Substitutions in an antibody Fv directed at a ketosteroid isomerase-like protein

The target was a ketosteroid isomerase-like protein from Bacteroidota, whose residues appear below without a prefix: MSNREILEKANEAFSRGDYEGFLTYCTEDTKWTYVGDRILDGKDKVREYLANAYDESTFQINRYVESGDDLVAIGSIQLKDDRGKIVNYAFCDVWKFRDGKMAELNAFVIKN

The starting Fv, with its heavy (H:) and light (L:) chains each numbered sequentially, was: VH: EVQLVQSGAEVKKPGESLKISCKGSGYDFSSSRAGWVRQMPGKGLEWMGDILLKFSIAYYSEKFKVQVTISADKSISTAYLQWSSLKASDTAMYYCARTRGSGSLYFAYWGQGTLVTVSS VL: DIVMTQTPLSLSVTPGQPASISCRSSQSVLSGLSPNGLHWYLQKPGQSPQLLIYEVSNRAEGVPDRFSGSGSGTDFTLKISRVEAEDVGVYYCMQTLLLPRTFGQGTKVEIK

This is the structural model for those sequences.
Amino acid sequence: MSNREILEKANEAFSRGDYEGFLTYCTEDTKWTYVGDRILDGKDKVREYLANAYDESTFQINRYVESGDDLVAIGSIQLKDDRGKIVNYAFCDVWKFRDGKMAELNAFVIKN
Amino acid sequence: EVQLVQSGAEVKKPGESLKISCKGSGYDFSSSRAGWVRQMPGKGLEWMGDILLKFSIAYYSEKFKVQVTISADKSISTAYLQWSSLKASDTAMYYCARTRGSGSLYFAYWGQGTLVTVSS
Amino acid sequence: DIVMTQTPLSLSVTPGQPASISCRSSQSVLSGLSPNGLHWYLQKPGQSPQLLIYEVSNRAEGVPDRFSGSGSGTDFTLKISRVEAEDVGVYYCMQTLLLPRTFGQGTKVEIK
Repeated sequence: MSNREILEKANEAFSRGDYEGFLTYCTEDTKWTYVGDRILDGKDKVREYLANAYDESTFQINRYVESGDDLVAIGSIQLKDDRGKIVNYAFCDVWKFRDGKMAELNAFVIKN
Repeated sequence: EVQLVQSGAEVKKPGESLKISCKGSGYDFSSSRAGWVRQMPGKGLEWMGDILLKFSIAYYSEKFKVQVTISADKSISTAYLQWSSLKASDTAMYYCARTRGSGSLYFAYWGQGTLVTVSS
Repeated sequence: DIVMTQTPLSLSVTPGQPASISCRSSQSVLSGLSPNGLHWYLQKPGQSPQLLIYEVSNRAEGVPDRFSGSGSGTDFTLKISRVEAEDVGVYYCMQTLLLPRTFGQGTKVEIK
């Protein structure tokens, strides 16, 4: 499977609430950096983050850029606040793969 | 109007099992998180855990993870807190609480509390 | 675990006077990707807790405008512009950004 196909399958698991299924596509030492926000170091920290996930979110990937072990996904995400208002974000997710698994994320998420 | 109605007070002995309930009305039960909060006599509030009802995924404070089970029956809009073996130190008030939606992480609605007394 | 430290733990207020309660977190409870993770509750004598302020500064439905919340990073404040007899009770801050969700120790407010 290509790195793009792996990310797409992981996102499919996430969309149905199968967070353990999502994590099977991550390395044990996966490290997620939300630039300007926080770092999630290891599967356990990622699992905690996914546990707080906003299940009413929607996102669209508009473009991929692939090079070697790197996959960049660019798109938009819509989050509902607790009053039902849609808040829009643009994102650029830079994934690094290792042995067919998601090893690093550098995420740039900007409110529109 | 959102209402959370908890089961009545319990008097138990150490080693006994217990399952207390929290029935919700006036909202879409599956579109939120249902949580449990302990208050020991004269003490503050402690988050025990909550359940994401859409997917039936429970999350626990490490302190309570082994001691209790959090569950729900969506068909009757009811969340549960369950012990397999009570200790005297479990004597406390137990509140159920509900978020406004699944992505809301604060407890907007609270039950009346269930007093659990564990003594010989 | 994120430790939430409230000061003062107790205060006695003349009716009509202002009150201010501080809540400090051991690390930031704000994120660009999640709703602000700092909330305030009031537990009146003999009652269940009730939501006062959610996501730092938003008043819950039915909460009078004499209550206001503010803060950023690790430092948060609940203010009561003019304390009334019905405001007596224990005030708790709570963080929900990271698991486990944690409460402050509580601040008991009494009338002189």

All structures and binding outcomes described here were predicted computationally, and none was measured.

The first variant, H:L105I + L:R101I, came out behind the starting design in the prediction. Both original residues met target Asn52, H:Leu105 by packing and L:Arg101 through a hydrogen bond that an isoleucine side chain cannot make. The variant could not be placed reliably on the target, so its contacts remained unknown.

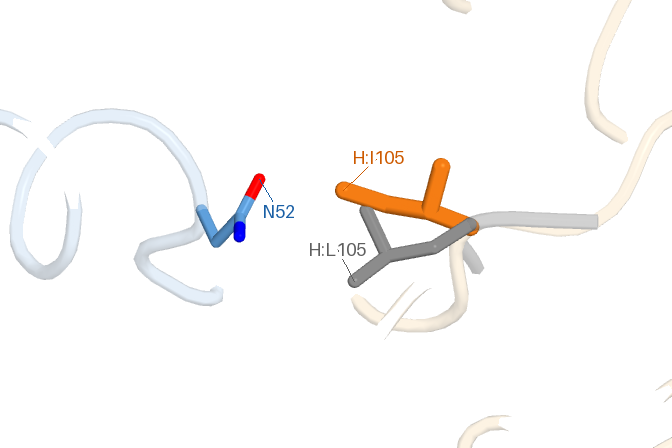
H:L105I beside target Asn52, with the variant overlaid on the earlier pose, the old side chain in gray, the new one in orange and the target in blue. Dashes in these pictures mark polar contacts in a single prediction; some don't hold up in repeat predictions, and the text doesn't count them.

H:L52K + L:S34H was predicted to boost binding greatly and became the running best. In CDR-H2, H:Leu52 had only grazed Tyr19, whereas the lysine hydrogen-bonded to Tyr19 and the Ala51 backbone and formed a salt bridge with Asp55. In CDR-L1, L:His34 packed against Tyr49, where the serine had merely brushed Arg38. An amine suits a site lined with oxygen atoms, which probably helped, although the two substitutions were not tested separately.

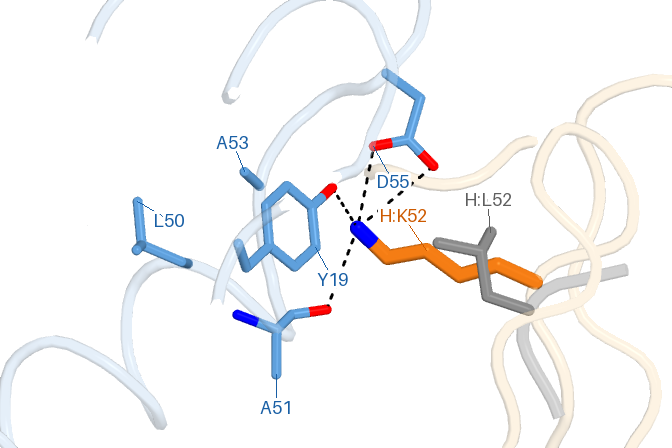
H:L52K among target Tyr19, Leu50, Ala51, Ala53 and Asp55.

With H:S102G + L:L97D, predicted binding was essentially unchanged, and the running best was retained. H:Ser102 had hydrogen-bonded to Glu56 and the Asp55 backbone, while the glycine bonded to Tyr54 through its main chain. L:Asp97 kept the backbone bond to Asn52 but gave up the leucine's packing against Arg38. New contacts, including one between H:Arg100 and Asp82, may have offset the losses.

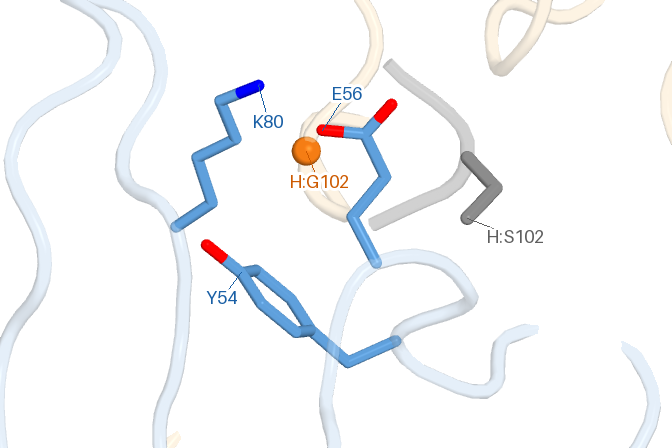
H:S102G near target Tyr54, Glu56 and Lys80, with the old binder overlaid on the new pose.

The predicted effect of H:Y59F + H:R100K was positive, and both substitutions were carried forward. H:Tyr59 had rested against Ala51, and the phenylalanine reached Tyr19 as well. H:Lys100 packed against Asp82, which the arginine had scarcely reached. Removing the hydroxyl may have let the ring settle between its neighbours, while the lysine preserved a positive charge beside an acidic residue.

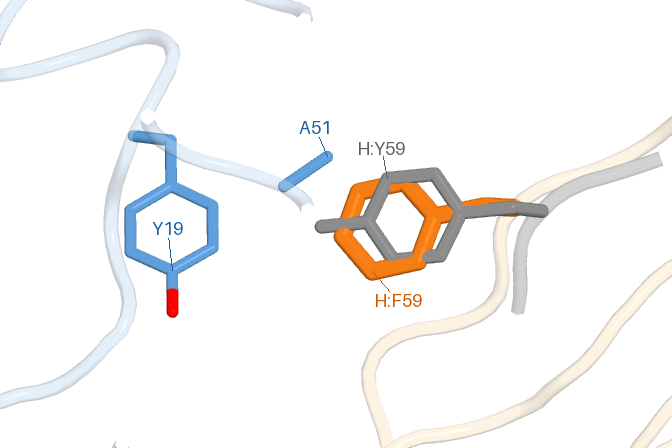
H:Y59F with target Tyr19 and Ala51.

L:Q27L + L:L33V was expected to be a weaker binder than this new running best. L:Gln27 had only a marginal contact with Lys45 to lose. L:Leu33, however, had packed against Tyr34, Asp37 and Val109 and made a backbone hydrogen bond to Asp37, and the valine retained only Val109. The shorter, beta-branched side chain probably could not span this patch.

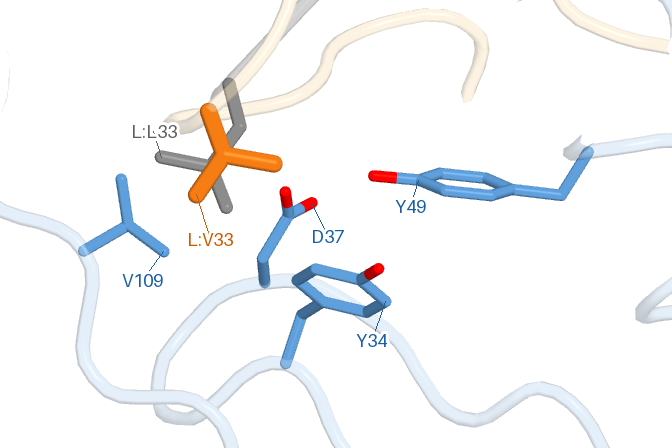
L:L33V with target Tyr34, Asp37, Tyr49 and Val109.

H:F55Y + H:F59M was predicted to destabilize the complex severely. H:Tyr55 stayed against Arg16 and Gly17 and added a hydrogen bond to the Ser15 backbone, but no longer touched Asp55. H:Met59 kept Ala51 and lost Tyr19. Hydrogen bonds from H:Lys54 and H:Ser102 to the Asp55 backbone also disappeared, suggesting that the new polar contact was a poor exchange for the fit of the two phenylalanines.

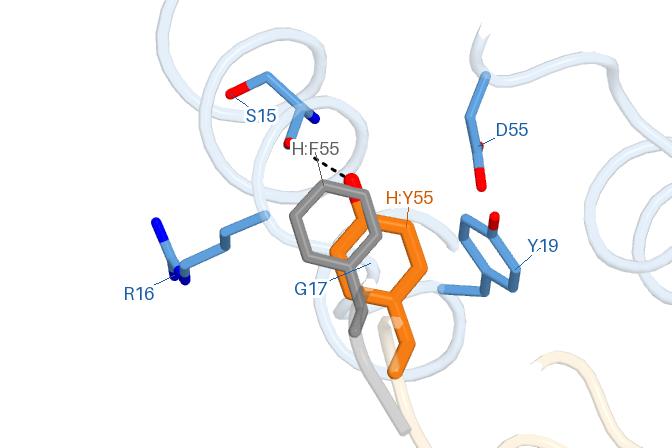
H:F55Y with target Ser15, Arg16, Gly17, Tyr19 and Asp55.

When H:S102G + L:L97D was tried again, now alongside H:Phe59 and H:Lys100, it came out far behind in the prediction. L:Asp97 again preserved the backbone bond to Asn52. This time, however, H:Gly102 made only glancing contacts, with no hydrogen bond to replace those from the serine to Asp55 and Glu56, and H:Ser104 lost its bond to Asp82. The cost of the same pair thus appeared to depend on whether the surrounding loop could compensate.

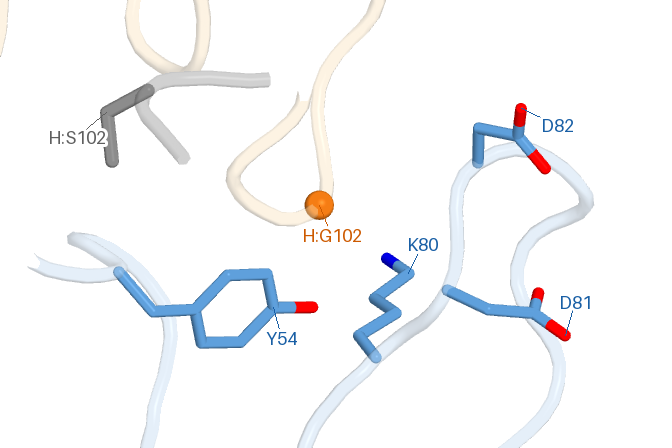
H:S102G near target Tyr54, Lys80, Asp81 and Asp82, with the old binder overlaid on the new pose.

H:F55Y + H:G103M was predicted to diminish binding. The tyrosine once more traded contact with Asp55 for a bond to the Ser15 backbone. H:Met103 packed against Tyr54, Leu79 and Asp81, where the glycine had hardly engaged the target. This added packing apparently did not make up for the other changes, which included the loss of hydrogen bonds from H:Lys52 to Ala51, H:Ser102 to Glu56 and L:Leu33 to Asp37.

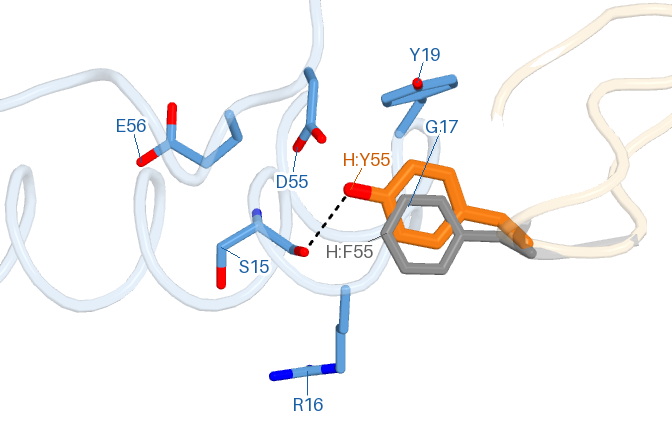
H:F55Y with target Ser15, Arg16, Gly17, Tyr19, Asp55 and Glu56.

For L:L98Y + L:L99K, the predicted effect was strongly negative. Both CDR-L3 leucines had lain against Glu48, and L:Leu99 also bonded to it through the backbone. A lysine might seem a natural partner for that glutamate, but no dependable pose emerged, and the contacts therefore could not explain the result.

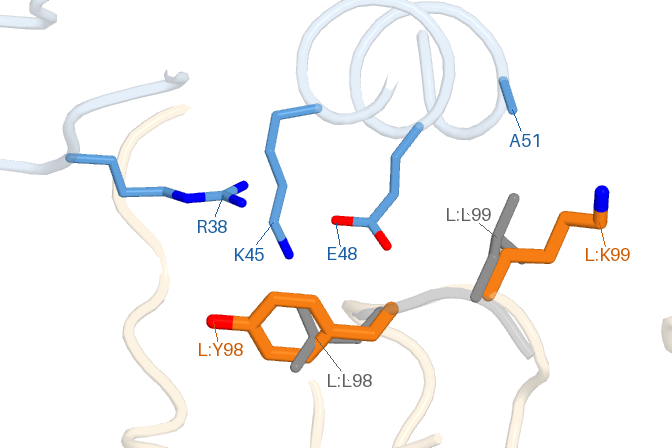
L:L98Y + L:L99K near target Arg38, Lys45, Glu48 and Ala51, with the variant overlaid on the earlier pose.

H:K52V + L:H34V was expected to be a much weaker binder. In the running best, H:Lys52 bonded to Tyr19 and the backbones of Leu50, Ala51 and Ala53 while pairing with Asp55, and L:His34 both packed against and hydrogen-bonded to Tyr49. The variant's placement was uncertain, but valine side chains have neither the reach nor the polar groups to reproduce this network.

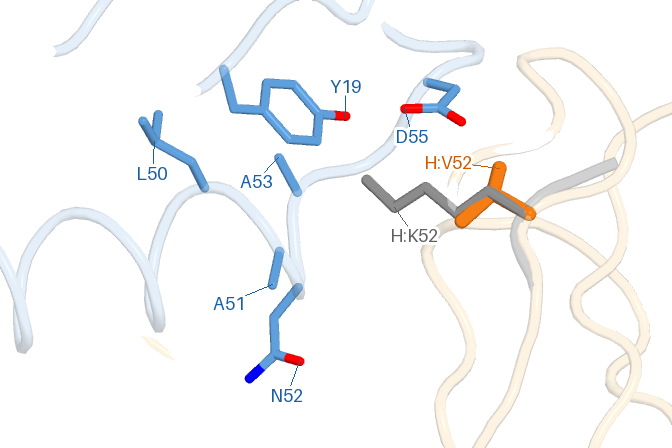
H:K52V near target Tyr19, Leu50 to Ala53 and Asp55, with the variant overlaid on the earlier pose.

The prediction put H:S102I + L:L33Y far behind the running best. L:Tyr33 preserved the leucine's packing against Tyr34, Asp37 and Val109, with a hydrogen bond to the Val35 backbone in place of the one to Asp37. H:Ile102 only skimmed Ala53 and Asp55, forfeiting the serine's bonds to Asp55 and Glu56, and H:Lys54 lost its bond to Asp55 too. The heavy-chain losses seemed the likelier cause, though the tyrosine may have contributed.

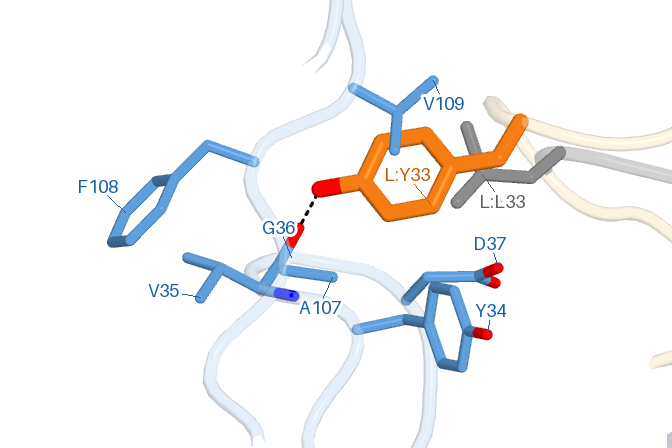
L:L33Y with target Tyr34 to Asp37 and Ala107 to Val109.

H:F55H + H:S102G was predicted to diminish binding sharply. The histidine remained against Arg16 and Gly17 and bonded to the Arg16 backbone, but lost the phenylalanine's contact with Asp55. The glycine kept none of the serine's hydrogen bonds, and H:Lys52 released the Ala51 backbone. Both substitutions loosened the modelled hold around Asp55, which may account for the size of the effect.

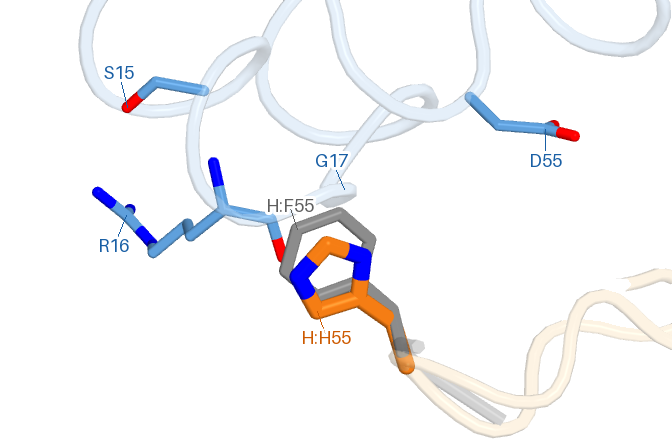
H:F55H with target Ser15, Arg16, Gly17 and Asp55.

H:K54N + L:T96S had a negative predicted effect. H:Lys54 had packed against Asp55 and bonded to its backbone, whereas the shorter, uncharged asparagine scarcely reached it. L:Thr96 and its serine replacement were both at the edge of contact with Asn52, so removal of the lysine was the more plausible explanation.

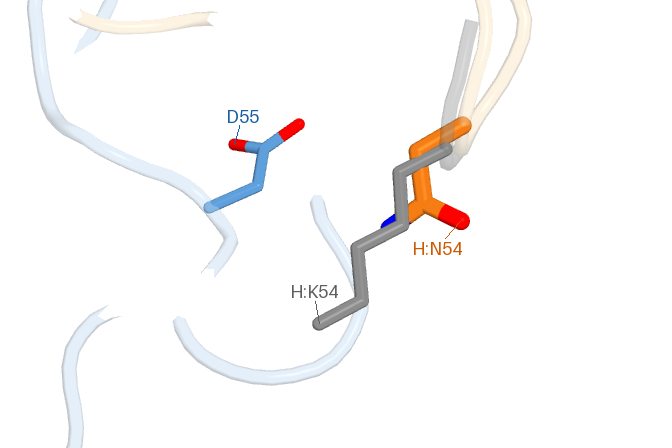
H:K54N beside target Asp55.

H:G103D + L:G32I was predicted to stabilize the complex and became the running best. Unlike the glycine, H:Asp103 packed against Tyr54 and hydrogen-bonded to the Asp55 backbone. L:Ile32 kept the main-chain bond to Asp37, added another to Tyr89, and laid its side chain against Asp37, Tyr89 and Val109. Its neighbour L:Leu33 gained contacts with Tyr54, Ile77 and Tyr89. Filling the space beside the two glycines seemed to outweigh the loss of some CDR-H2 contacts with Ala51 and Asp55.

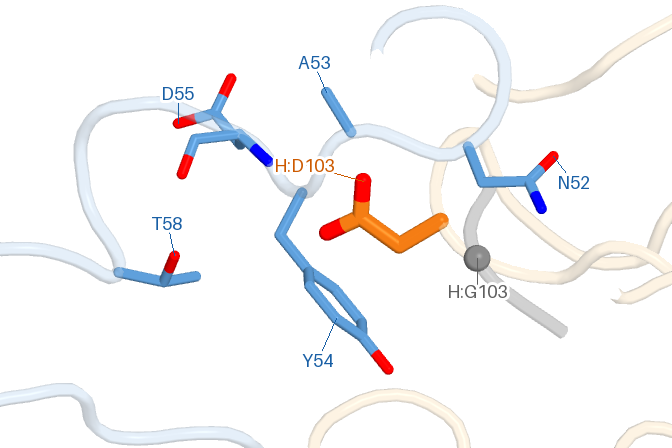
H:G103D with target Asn52, Ala53, Tyr54, Asp55 and Thr58.

Against that design, L:L97I + L:R101G came out behind in the prediction. L:Ile97 maintained the backbone bond to Asn52, as aspartate had done earlier. L:Gly101 lost the arginine's hydrogen bond to Asn52 and made no lasting contact of its own, while L:His34 lost its packing against Asn52 and its bond to Tyr54. Together with the first variant, this suggested that the arginine helped to secure Asn52.

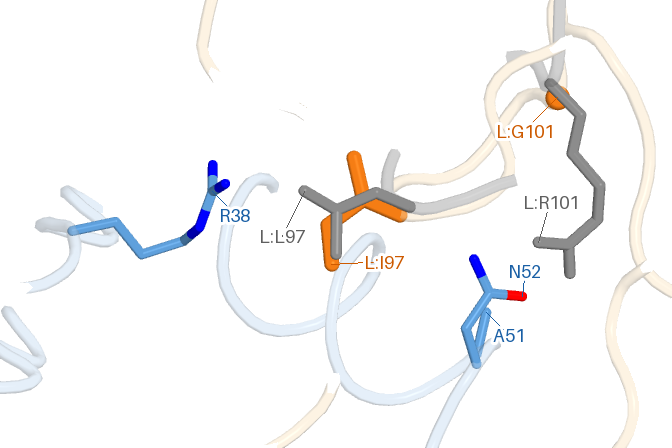
L:L97I + L:R101G with target Arg38, Ala51 and Asn52.

H:Y106V + L:L98E came out about level in the prediction and was not carried forward. H:Val106 still packed against Asp82 but lacked the tyrosine's hydrogen bond. L:Glu98 formed salt bridges with Arg38 and Lys45, where the leucine had only brushed Arg38, yet it also lay close to the like charge of Glu48. These gains and penalties may have cancelled.

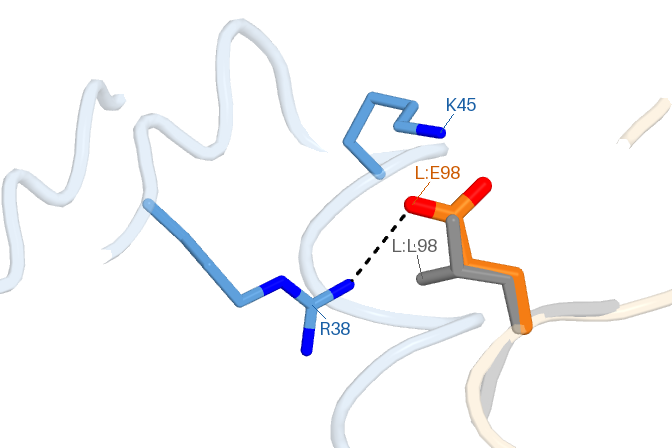
L:L98E with target Arg38 and Lys45.

H:F55D + H:F59M was predicted to destabilize the complex greatly. H:Asp55 made no persistent contact where the phenylalanine had covered Arg16 and Gly17, and H:Met59 kept Ala51 but exchanged Tyr19 for Asn52. Hydrogen bonds from H:Arg33 to Ala51 and from H:Lys52 to Tyr19 and Ala53 were lost as well, suggesting that the aromatic rings also supported the polar contacts around them.

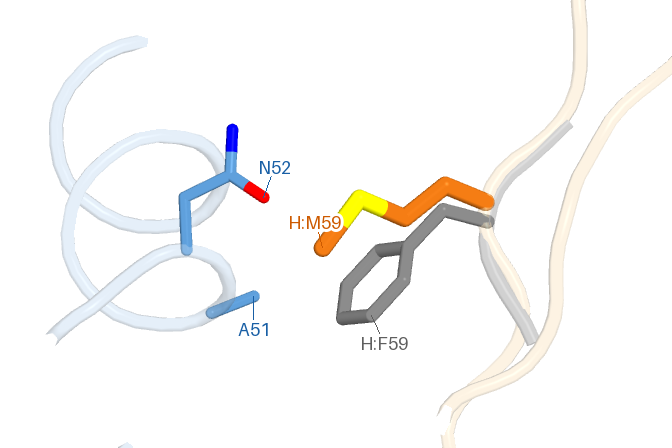
H:F59M near target Ala51 and Asn52, with the old binder overlaid on the new pose.

The best design overall combined H:L52K + H:Y59F + H:R100K + H:G103D + L:G32I + L:S34H. Its interface was modelled with confidence, and it was expected to be a much stronger binder than the starting Fv. Its sequence was: VH: EVQLVQSGAEVKKPGESLKISCKGSGYDFSSSRAGWVRQMPGKGLEWMGDIKLKFSIAFYSEKFKVQVTISADKSISTAYLQWSSLKASDTAMYYCARTKGSDSLYFAYWGQGTLVTVSS VL: DIVMTQTPLSLSVTPGQPASISCRSSQSVLSILHPNGLHWYLQKPGQSPQLLIYEVSNRAEGVPDRFSGSGSGTDFTLKISRVEAEDVGVYYCMQTLLLPRTFGQGTKVEIK

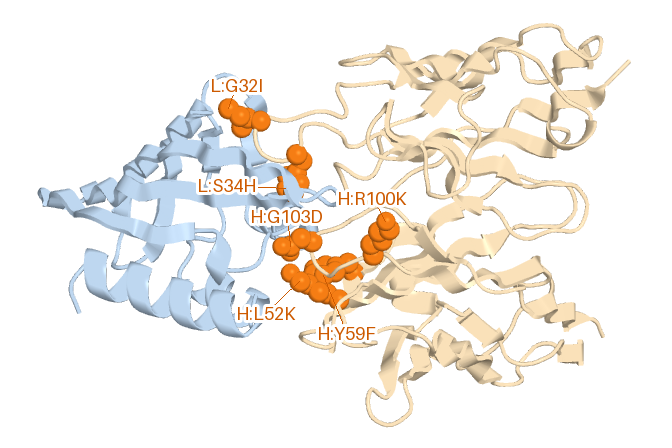
The final complex, with the target in pale blue, the binder in pale orange and the side chains that differ from the start as orange spheres.

Taken together, the predictions favored a binder that surrounded the target segment from Ala51 to Asp55 with hydrogen-bonding partners. Long, positively charged side chains suited this role at H:Lys52, H:Lys54 and L:Arg101, accompanied by H:Arg33, H:Asp103 and L:His34. On one flank, the preferred residues were the nonpolar rings of H:Phe55, against Arg16 and Gly17, and H:Phe59, against Tyr19 and Ala51. On the other, the sizeable aliphatic side chains of L:Ile32 and L:Leu33 covered Tyr89 and Val109. L:Leu99 lay against Glu48, while the hydroxyl-bearing H:Ser104 and H:Tyr106 bonded to Asp82.

The predictions disfavored variants that shortened those lysines, L:Arg101 or L:Leu33, replaced either phenylalanine, or exchanged L:Leu98 and L:Leu99 together. Removing the hydroxyl of H:Ser102 was tolerated in only one background. Because substitutions came in pairs, these assignments to single positions remained inferences, but an added hydrogen bond or salt bridge repeatedly brought no predicted benefit when established contacts were lost along with it.